# Nanobody designs against a Bacilli SDR family oxidoreductase

The target was an SDR family NAD(P)-dependent oxidoreductase from Bacilli, possibly a single domain of it.

Target sequence: MNLDLRGKTALVTGSTSGIGKAIAASLAKEGASVIINGRRQEKVNQTIDELKGQFPEAVLQAAPYDLGTEKGCQSLLAAFPDGDI

Starting nanobody, numbered sequentially along the chain: QVQLQESGGGLVQTGGSLRLSCKASGRTSSLRSMAWSRQAPGKQREFVASIILAAGNSYYSGSVKGRFTVSRDNAKETVYLQMNDLKPEDSAVYYCAAARKVYLGRYLSYFEYWGRGTQVTVSS

The predicted pose of the binder on its target:
């Protein structure tokens, strides 16, 4: 499938493993800028490194925040203010 | 455009400390992350540390973790690198970098703006 998502930004919650990681990979392949999310910073960085290796032109951003908590959601909004997503 | 200016480099003895500063100027409101890298003579530029400006998350290369601390003062549009327990292998030109993307990893190609560097020399 070729959706041509250049110029679009996608947040994929829980994207350091499993289905979330597969969705992030598919979106990056179609040209989207993808925000990788997980609770553990090192897993987020590892996922970005892996996807960048697979898709060298991909634009991948980090959201190492637990979105099941208010603090994690507030940190996400601080890092990606209005207009970034 | 964004300009980055490093300061605080110099000559220090093994085991000593230095604090580098990087001041951003120009169109800084779009910046989201900043980093430090270094390059010793004859070596490739290597990642040192990065920080997400708004949230304060930081990330370090293994060679400096536990000895170096990156921090920011958003009101002054400045990031710092506190370097403790310095070793001769830390000798390099240290470069500040900045990006409009939220990035906390080691790929230096994500950083769009670069300073001119400041020399750090650690004598034995």
């Amino acid at each position: 499938m070729n959706l041509d998502l250049r110029g679009k930004t996608a947040l994929v919650t829980g994207s350091t493993s499993g289905i979330g990681k597969a969705i992030a990979a598919s979106l990056a392949k179609e040209g989207a800028s993808v925000i990788i999310n997980g609770r553990r910073q090192e897993k987020v960085n590892q996922t970005i490194d892996e996807l960048k290796g697979q898709f060298p032109e991909a634009v991948l951003q980090a959201a190492p925040y637990d979105l099941g908590t208010e603090k994690g959601c507030q940190s996400l909004l601080a890092a990606f203010p209005d207009g970034d997503i | 455009q964004v300009q980055l200016q490093e300061s605080g480099g110099g000559l220090v003895q093994t085991g000593g400390s230095l604090r580098l500063s990087c001041k951003a100027s120009g169109r800084t409101s779009s910046l989201r992350s900043m980093a430090w890298s270094r390059q010793a003579p004859g070596k490739q530029r290597e990642f040192v540390a990065s920080i997400i400006l708004a949230a304060g998350n930081s990330y370090y290369s293994g060679s400096v973790k536990g000895r170096f601390t990156v921090s920011r003062d958003n009101a002054k549009e400045t990031v710092y690198l506190q370097m403790n327990d310095l070793k001769p292998e830390d000798s390099a030109v240290y470069y500040c970098a900045a990006a409009r993307k939220v990035y906390l990893g080691r790929y230096l190609s994500y950083f769009e703006y670069w300073g001119r560097g400041t020399q750090v020399t650690v004598s034995s």

All structures and binding changes below were computed predictions, not measurements.

## Design 1: I52T/R106P

Introduced into the starting binder, I52T/R106P was a large setback for predicted binding. No reliable complex emerged. The binder's Ile52, in CDR2, had lain at the edge of contact with target Ala62, Pro64, Tyr65 and Ala79, while Arg106 in CDR3 had formed a salt bridge with target Asp49. Threonine is more polar than isoleucine, and proline removes the charge and constrains the backbone, so either could have contributed.

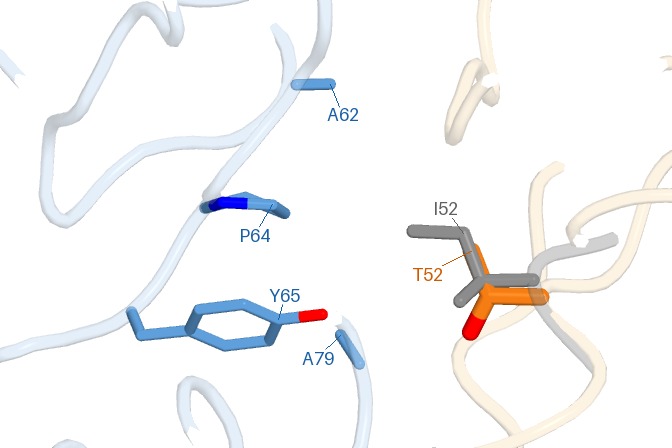
I52T beside target Ala62, Pro64, Tyr65 and Ala79, with the old side chain gray, the new one orange and target residues blue. These views use one predicted model apiece and draw its polar contacts as dashes; the description keeps to bonds found in a majority of the models.

## Design 2: R32Y/N57K/G105Y

R32Y/N57K/G105Y was predicted to be detrimental to binding, and its pose was uncertain. In CDR1, Arg32 had rested on target Pro81 and paired with Asp84, a salt bridge that tyrosine cannot make. The binder's Asn57 had hydrogen-bonded to and packed against target Tyr65, and Gly105 had grazed target Asn45. Both were replaced by much larger residues that may not have fitted.

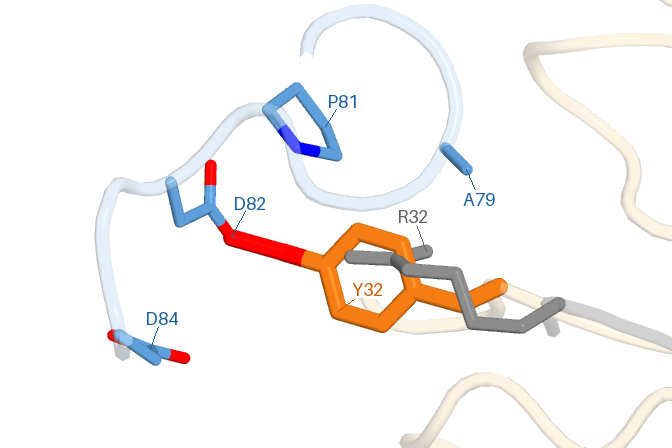
R32Y with target Ala79, Pro81, Asp82 and Asp84.

## Design 3: Y59F/V102G

Carrying Y59F/V102G, the modelled complex appeared less stable than the working design. It could not be positioned with confidence. The binder's Tyr59 had only skimmed target Gln41 and Asn45. Val102 in CDR3 had been more involved, hydrogen-bonding through its backbone to target Gln61 and Ala62 and packing on Ala79 and Phe80. Glycine would remove that packing and loosen the backbone, a plausible cause that was not separated from Y59F.

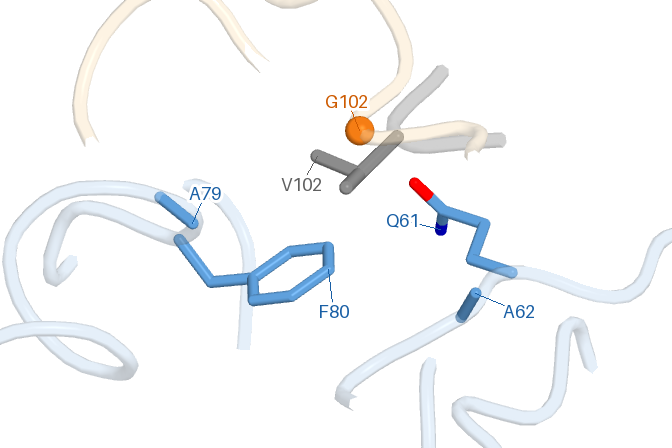
V102G with target Gln61, Ala62, Ala79 and Phe80.

## Design 4: Y103D/Y107K/Y110F

Y103D/Y107K/Y110F was flagged for a large predicted affinity loss. Three CDR3 tyrosines changed, and no dependable pose remained. Tyr103 had brushed target Ile48 and Leu60, a greasy setting for aspartate. Tyr107 had lain against target Asp49 and Lys52, the latter a possible source of repulsion for lysine. Tyr110 had packed on the same Lys52 and hydrogen-bonded to the target backbone at Ala58 and Leu60, presumably through the hydroxyl that phenylalanine lacks.

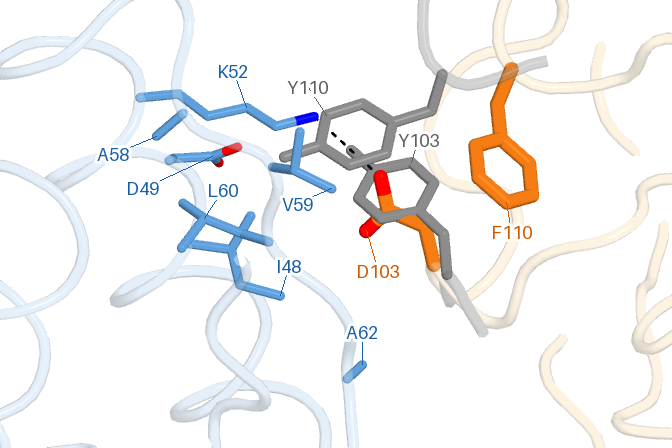
Y110F and Y103D with target Ile48, Asp49, Lys52, Ala58, Val59 and Leu60.

## Design 5: V102L/Y107R

The computed binding call for V102L/Y107R was a large loss. The binder found no convincing placement. Leucine kept position 102 hydrophobic, but it reaches farther than valine and lacks the beta branch that favors an extended backbone, which may have disturbed pairing with the target strand at Gln61 and Ala62. Arg107 also brought positive charge to a position beside target Lys52.

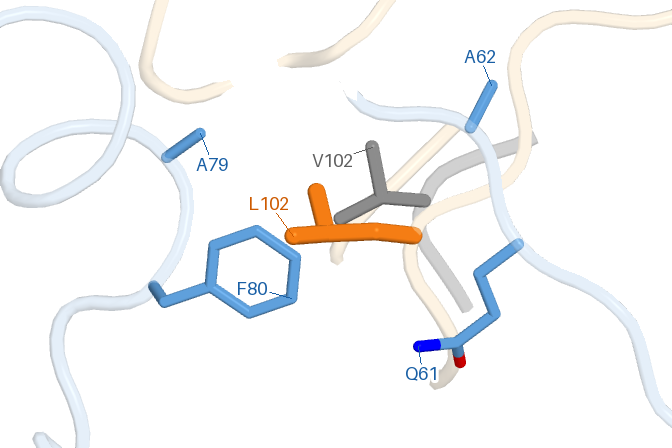
V102L with target Gln61, Ala62, Ala79 and Phe80.

## Design 6: A54L/V102L/R106S

The predicted effect of A54L/V102L/R106S on binding, judged against the working design, was a large reduction. The geometry was again unresolved. The binder's small Ala54 had sat against Ala78 on a target helix, where leucine may have been crowded, and Ser106 could not retain the salt bridge to target Asp49. V102L recurred, but its companions prevented a separate verdict on it.

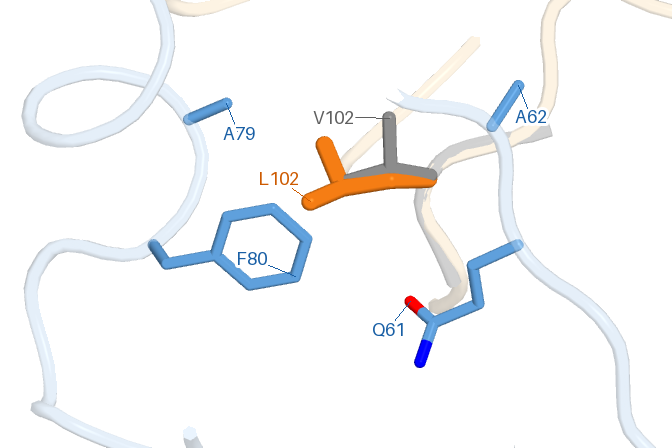
V102L near target Gln61, Ala62, Ala79 and Phe80.

## Design 7: R32K/Y110F

Introduced into the working design, R32K/Y110F was a major setback for predicted binding. Although both mutations were conservative, no trustworthy pose resulted. Lysine kept the charge of the binder's Arg32 but lacked the reach and flat guanidinium group that may have suited target Pro81 and Asp84. Phe110 kept the ring but could not offer a side-chain hydrogen bond to target Ala58 or Leu60.

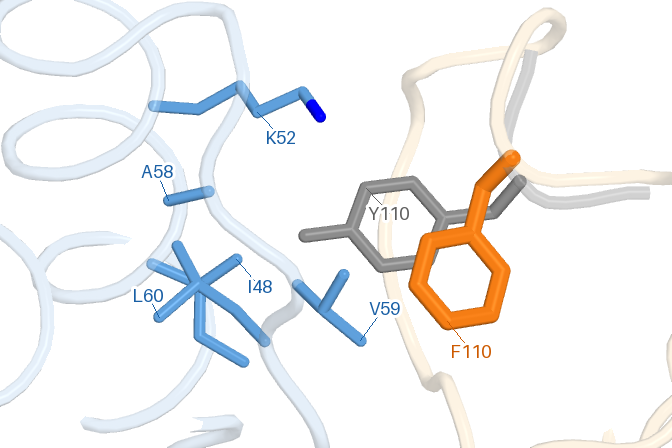
Y110F with target Ile48, Lys52, Ala58, Val59 and Leu60.

## Design 8: V102L/L104I/Y107S

V102L/L104I/Y107S was predicted to be strongly detrimental to binding. Its contacts could not be assigned reliably. The binder's Leu104 had packed on target Gln41 and made a backbone hydrogen bond to Asn45, and isoleucine moved the branch closer to that backbone. Ser107 gave up the ring that had covered target Asp49 and Lys52. Every design containing Leu102 had now fared badly, though always with other mutations present.

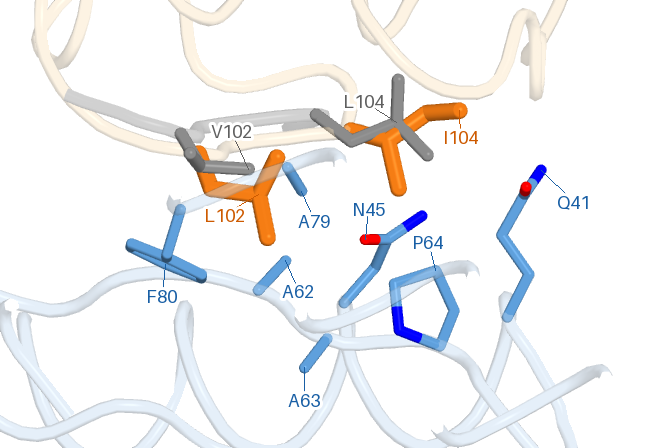
V102L and L104I with target Gln41, Asn45, Ala62, Pro64, Ala79 and Phe80.

## Design 9: A55V/K101R

Carrying A55V/K101R, the modelled complex appeared more stable than the working design. In CDR2, Ala55 had touched only target Tyr65, whereas Val55 also reached Ser75 and Ala79 on the nearby helix. In CDR3, Arg101 kept the contact with target Gln61 but lost the one lysine had made with Val59. The added nonpolar packing at 55 seemed the likelier benefit, although it was not isolated. This became the working design.

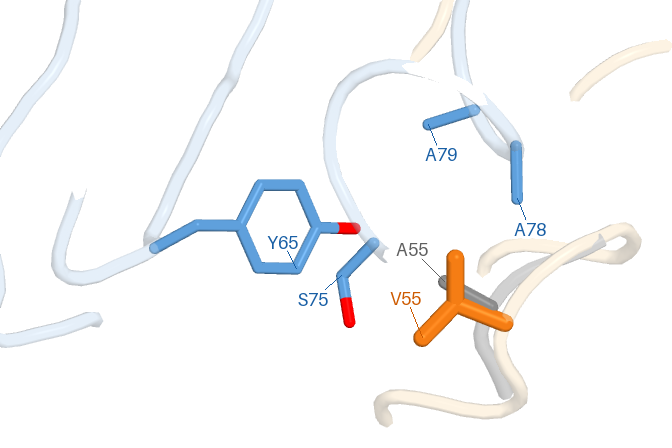
A55V with target Tyr65, Ser75, Ala78 and Ala79.

## Design 10: S58T/R101K/Y107H

S58T/R101K/Y107H was flagged for a possible affinity gain in the prediction. The binder's Thr58 preserved serine's backbone hydrogen bond to target Gln41, and the return to Lys101 restored packing on target Val59. Tyr107 had by then been resting on target Lys52 alone, while His107 hydrogen-bonded to Asp49, a natural partner for an imidazole donor. The gain could not be apportioned, and all three mutations were carried forward alongside Val55.

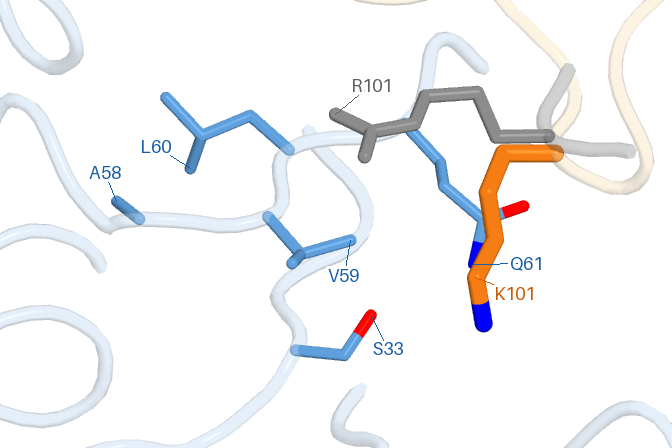
R101K with target Ser33, Ala58, Val59, Leu60 and Gln61.

## Design 11: Y59I

The computed binding call for Y59I was a loss. Like the tyrosine, the binder's Ile59 made only marginal contact with target Gln41 and Asn45, and its Asn57 even gained a hydrogen bond to Gln41. The contacts did not explain the result. Tyr59 was kept.

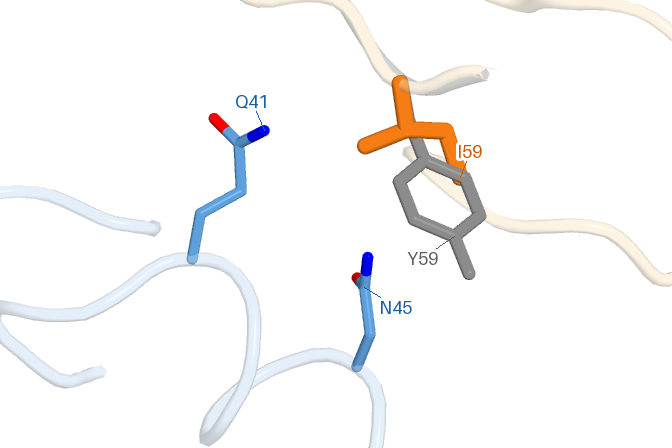
Y59I with target Gln41 and Asn45.

## Design 12: L104R/Y110H

The predicted effect of L104R/Y110H on binding was a large reduction from the working design. No credible pose was obtained. The binder's Leu104 had sat against the target helix bearing Gln41 and Asn45, where a long, charged arginine may have been hard to accommodate. Tyr110, whose contact had narrowed to packing on target Lys52, became a smaller ring.

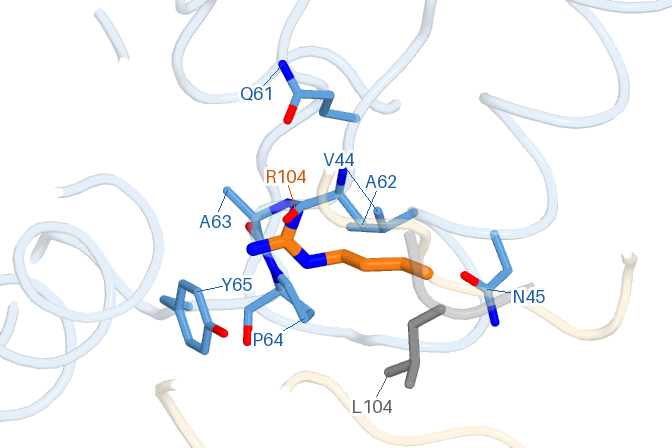
L104R, laid onto the working design's pose, with target Val44, Asn45, Gln61, Ala62, Pro64 and Tyr65.

## Design 13: L104R/Y110Q

Introduced into this binder, L104R/Y110Q was a severe setback for predicted binding. The placement was again unreliable. Glutamine offered a flexible amide in place of the ring against target Lys52. The shared Arg104, replacing leucine's packing on target Gln41, was the common suspect in this design and the last, but both also lacked Tyr110.

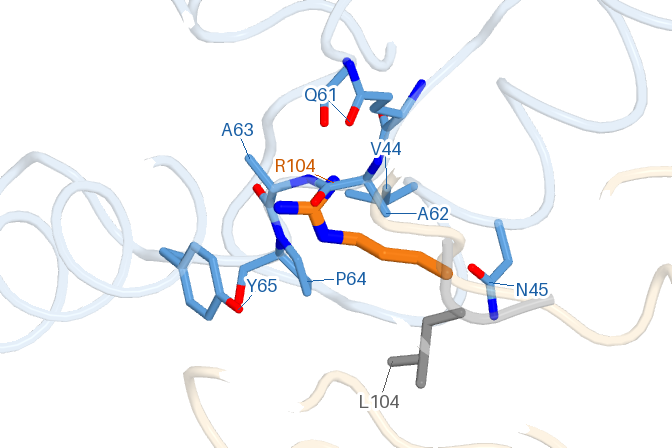
L104R, laid onto the working design's pose, with target Ile36, Val44, Asn45, Gln61, Ala62 and Pro64.

## Design 14: I52D/Y103R

I52D/Y103R was predicted to be highly detrimental to binding, leaving no well-defined complex. In the working design, the binder's Ile52 had packed on target Pro64, and Tyr103 had lightly touched target Ile48 and Asp49. Both mutations put charges next to nonpolar surface. The cost of shedding water there may have outweighed any attraction between Arg103 and Asp49.

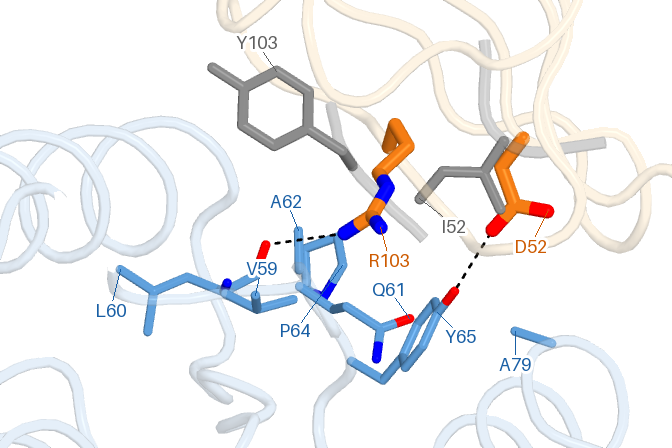
I52D and Y103R with target Val59, Leu60, Gln61, Ala62, Pro64 and Tyr65.

## Design 15: I52K/Y110R

Carrying I52K/Y110R, the modelled complex appeared far less stable than the working design. Its arrangement could not be trusted. Lysine replaced the binder's hydrophobic Ile52 against target Pro64, and arginine replaced the Tyr110 ring against target Lys52. Each polar replacement of Ile52 had now accompanied a large loss, but this pair alone could not show which mutation was responsible.

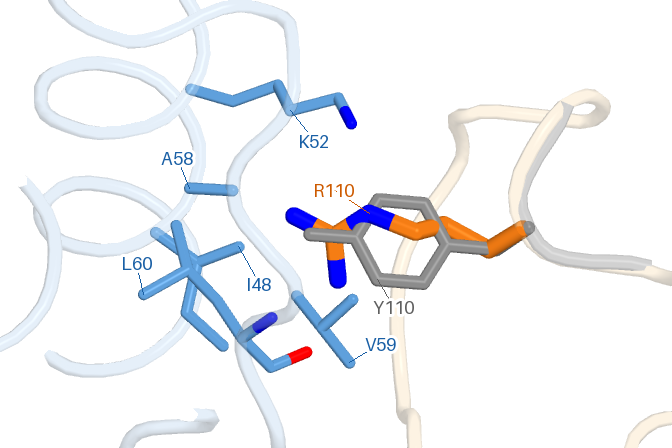
Y110R, laid onto the working design's pose, with target Ile48, Lys52, Ala58, Val59 and Leu60.

## Design 16: N57S

N57S was flagged for a large predicted affinity loss. The binder's Asn57 had both hydrogen-bonded to and packed on target Tyr65, which the shorter serine hardly reached. Binder Val55 also lost Tyr65, and Arg32 lost its packing on target Pro81. New contacts from Val55 to target Ala78 and from Tyr59 to target Asn45 did not compensate. This single mutation suggested that the asparagine helped seat the binder beyond its own site.

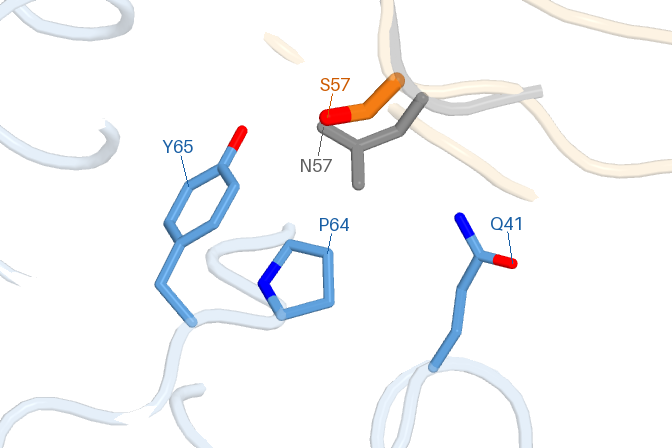
N57S with target Gln41, Pro64 and Tyr65.

## Design 17: Y59A/K101R/R106N

The computed binding call for Y59A/K101R/R106N was a loss. The binder's Ala59 remained peripheral, and Arg101 packed on target Val59 and Gln61 as lysine had. Asn106, however, gave up the salt bridge to target Asp49, and Leu104 lost its backbone hydrogen bond to target Asn45. Binder Asn57, His107 and Tyr110 gained contacts with target Gln41, Lys52 and Ala58, respectively. The missing ion pair was a plausible cause, but replacing Tyr59 had already been unfavorable by itself.

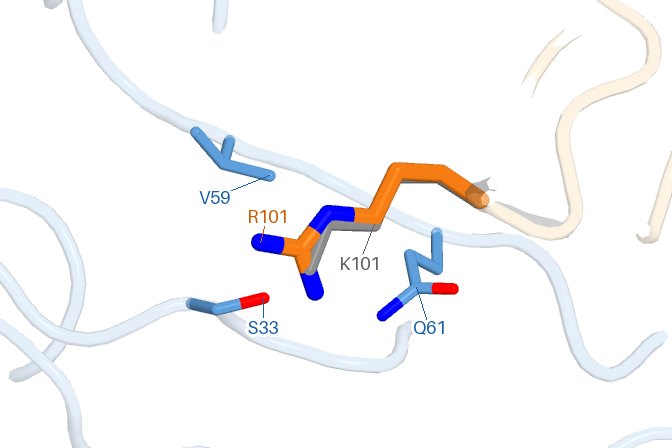
K101R with target Ser33, Val59 and Gln61.

## Design 18: A54H/N57F

The predicted effect of A54H/N57F on binding was a large reduction from the working design. No clear binding mode survived. Histidine added bulk where the binder's Ala54 had met target Ala78, and Phe57 could not reproduce asparagine's side-chain hydrogen bonding at target Tyr65. The result was consistent with both CDR2 sites needing a close fit.

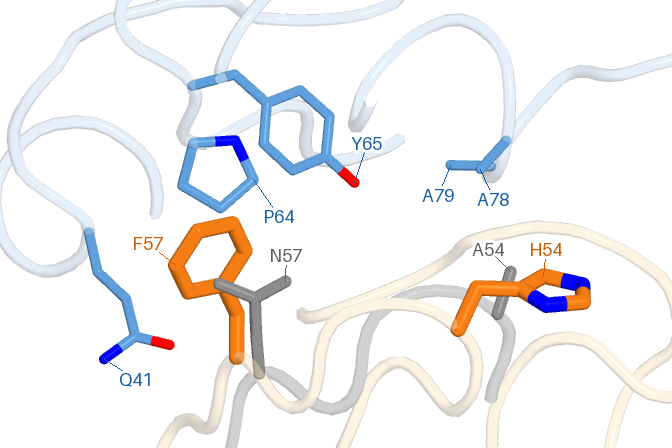
N57F and A54H with target Gln41, Pro64, Tyr65, Ala78 and Ala79.

## Design 19: Y110R

Introduced alone, Y110R was an improvement for predicted binding. Where tyrosine had packed on target Lys52, Arg110 formed a salt bridge with target Glu57, hydrogen-bonded to its backbone and packed on Val59. The binder's Tyr103 also settled onto target Leu60 and Gln61, and His107 onto Lys52. These gains apparently outweighed the like charge of nearby Lys52 and the loss of the Leu104 backbone hydrogen bond to target Asn45. The mutation was kept, and the result pointed to I52K as the problem in design 15.

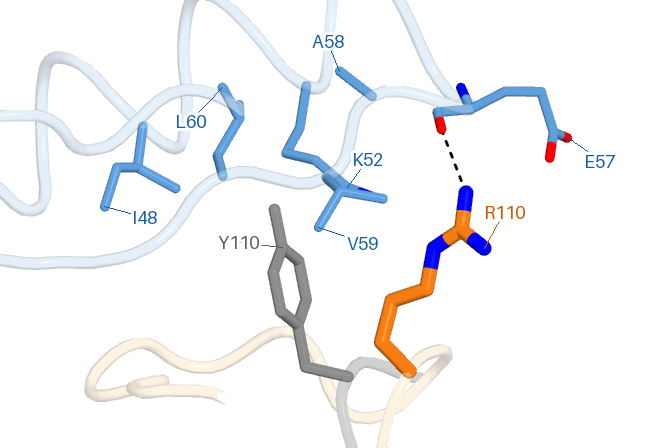
Y110R with target Ile48, Lys52, Glu57, Ala58, Val59 and Leu60.

## The resulting binder

Design 19 was the best overall, carrying A55V/S58T/Y107H/Y110R relative to the start. Its predicted binding was far better, and its interface was modelled with confidence.

Final sequence: QVQLQESGGGLVQTGGSLRLSCKASGRTSSLRSMAWSRQAPGKQREFVASIILAVGNTYYSGSVKGRFTVSRDNAKETVYLQMNDLKPEDSAVYYCAAARKVYLGRHLSRFEYWGRGTQVTVSS

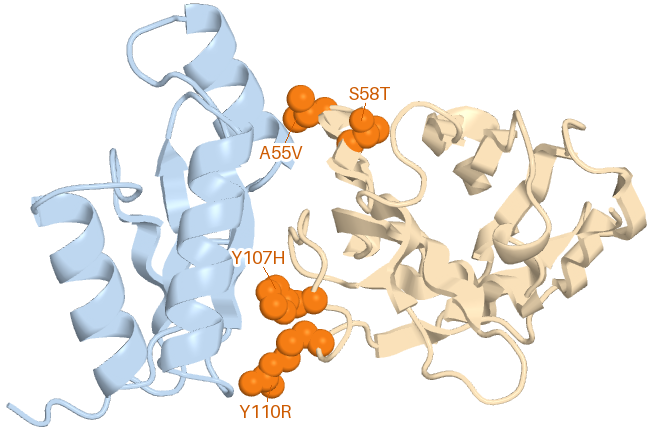
The final complex, with the target pale blue, the binder pale orange and side chains that differ from the start as orange spheres.

## What the target wanted from a binder

The predictions favored a CDR3 lying along the target strand from Val59 to Ala62. Binder Val102 supplied backbone hydrogen bonds and compact packing on target Phe80, flanked by Lys101 and Tyr103 against the strand and Leu104 against target Gln41. Around this core, they favored positive or hydrogen-donating partners for the target's acids: Arg32 for Asp84, Arg106 and His107 for Asp49, and Arg110 for Glu57.

In CDR2, the predictions favored a small Ala54 against target Ala78, a somewhat larger Val55 against Tyr65, Ser75 and Ala79, and the Asn57 amide on Tyr65. Binder position 58 met target Gln41 through its backbone with either serine or threonine.

The clearest changes to avoid, each tested alone, were shortening Asn57 to serine and replacing Tyr59 with isoleucine. Evidence from combined mutations also argued, less firmly, against polar residues at binder position 52, bulk at 54, glycine or leucine at 102, charge at 103 or 104, and replacing Arg32 or Arg106.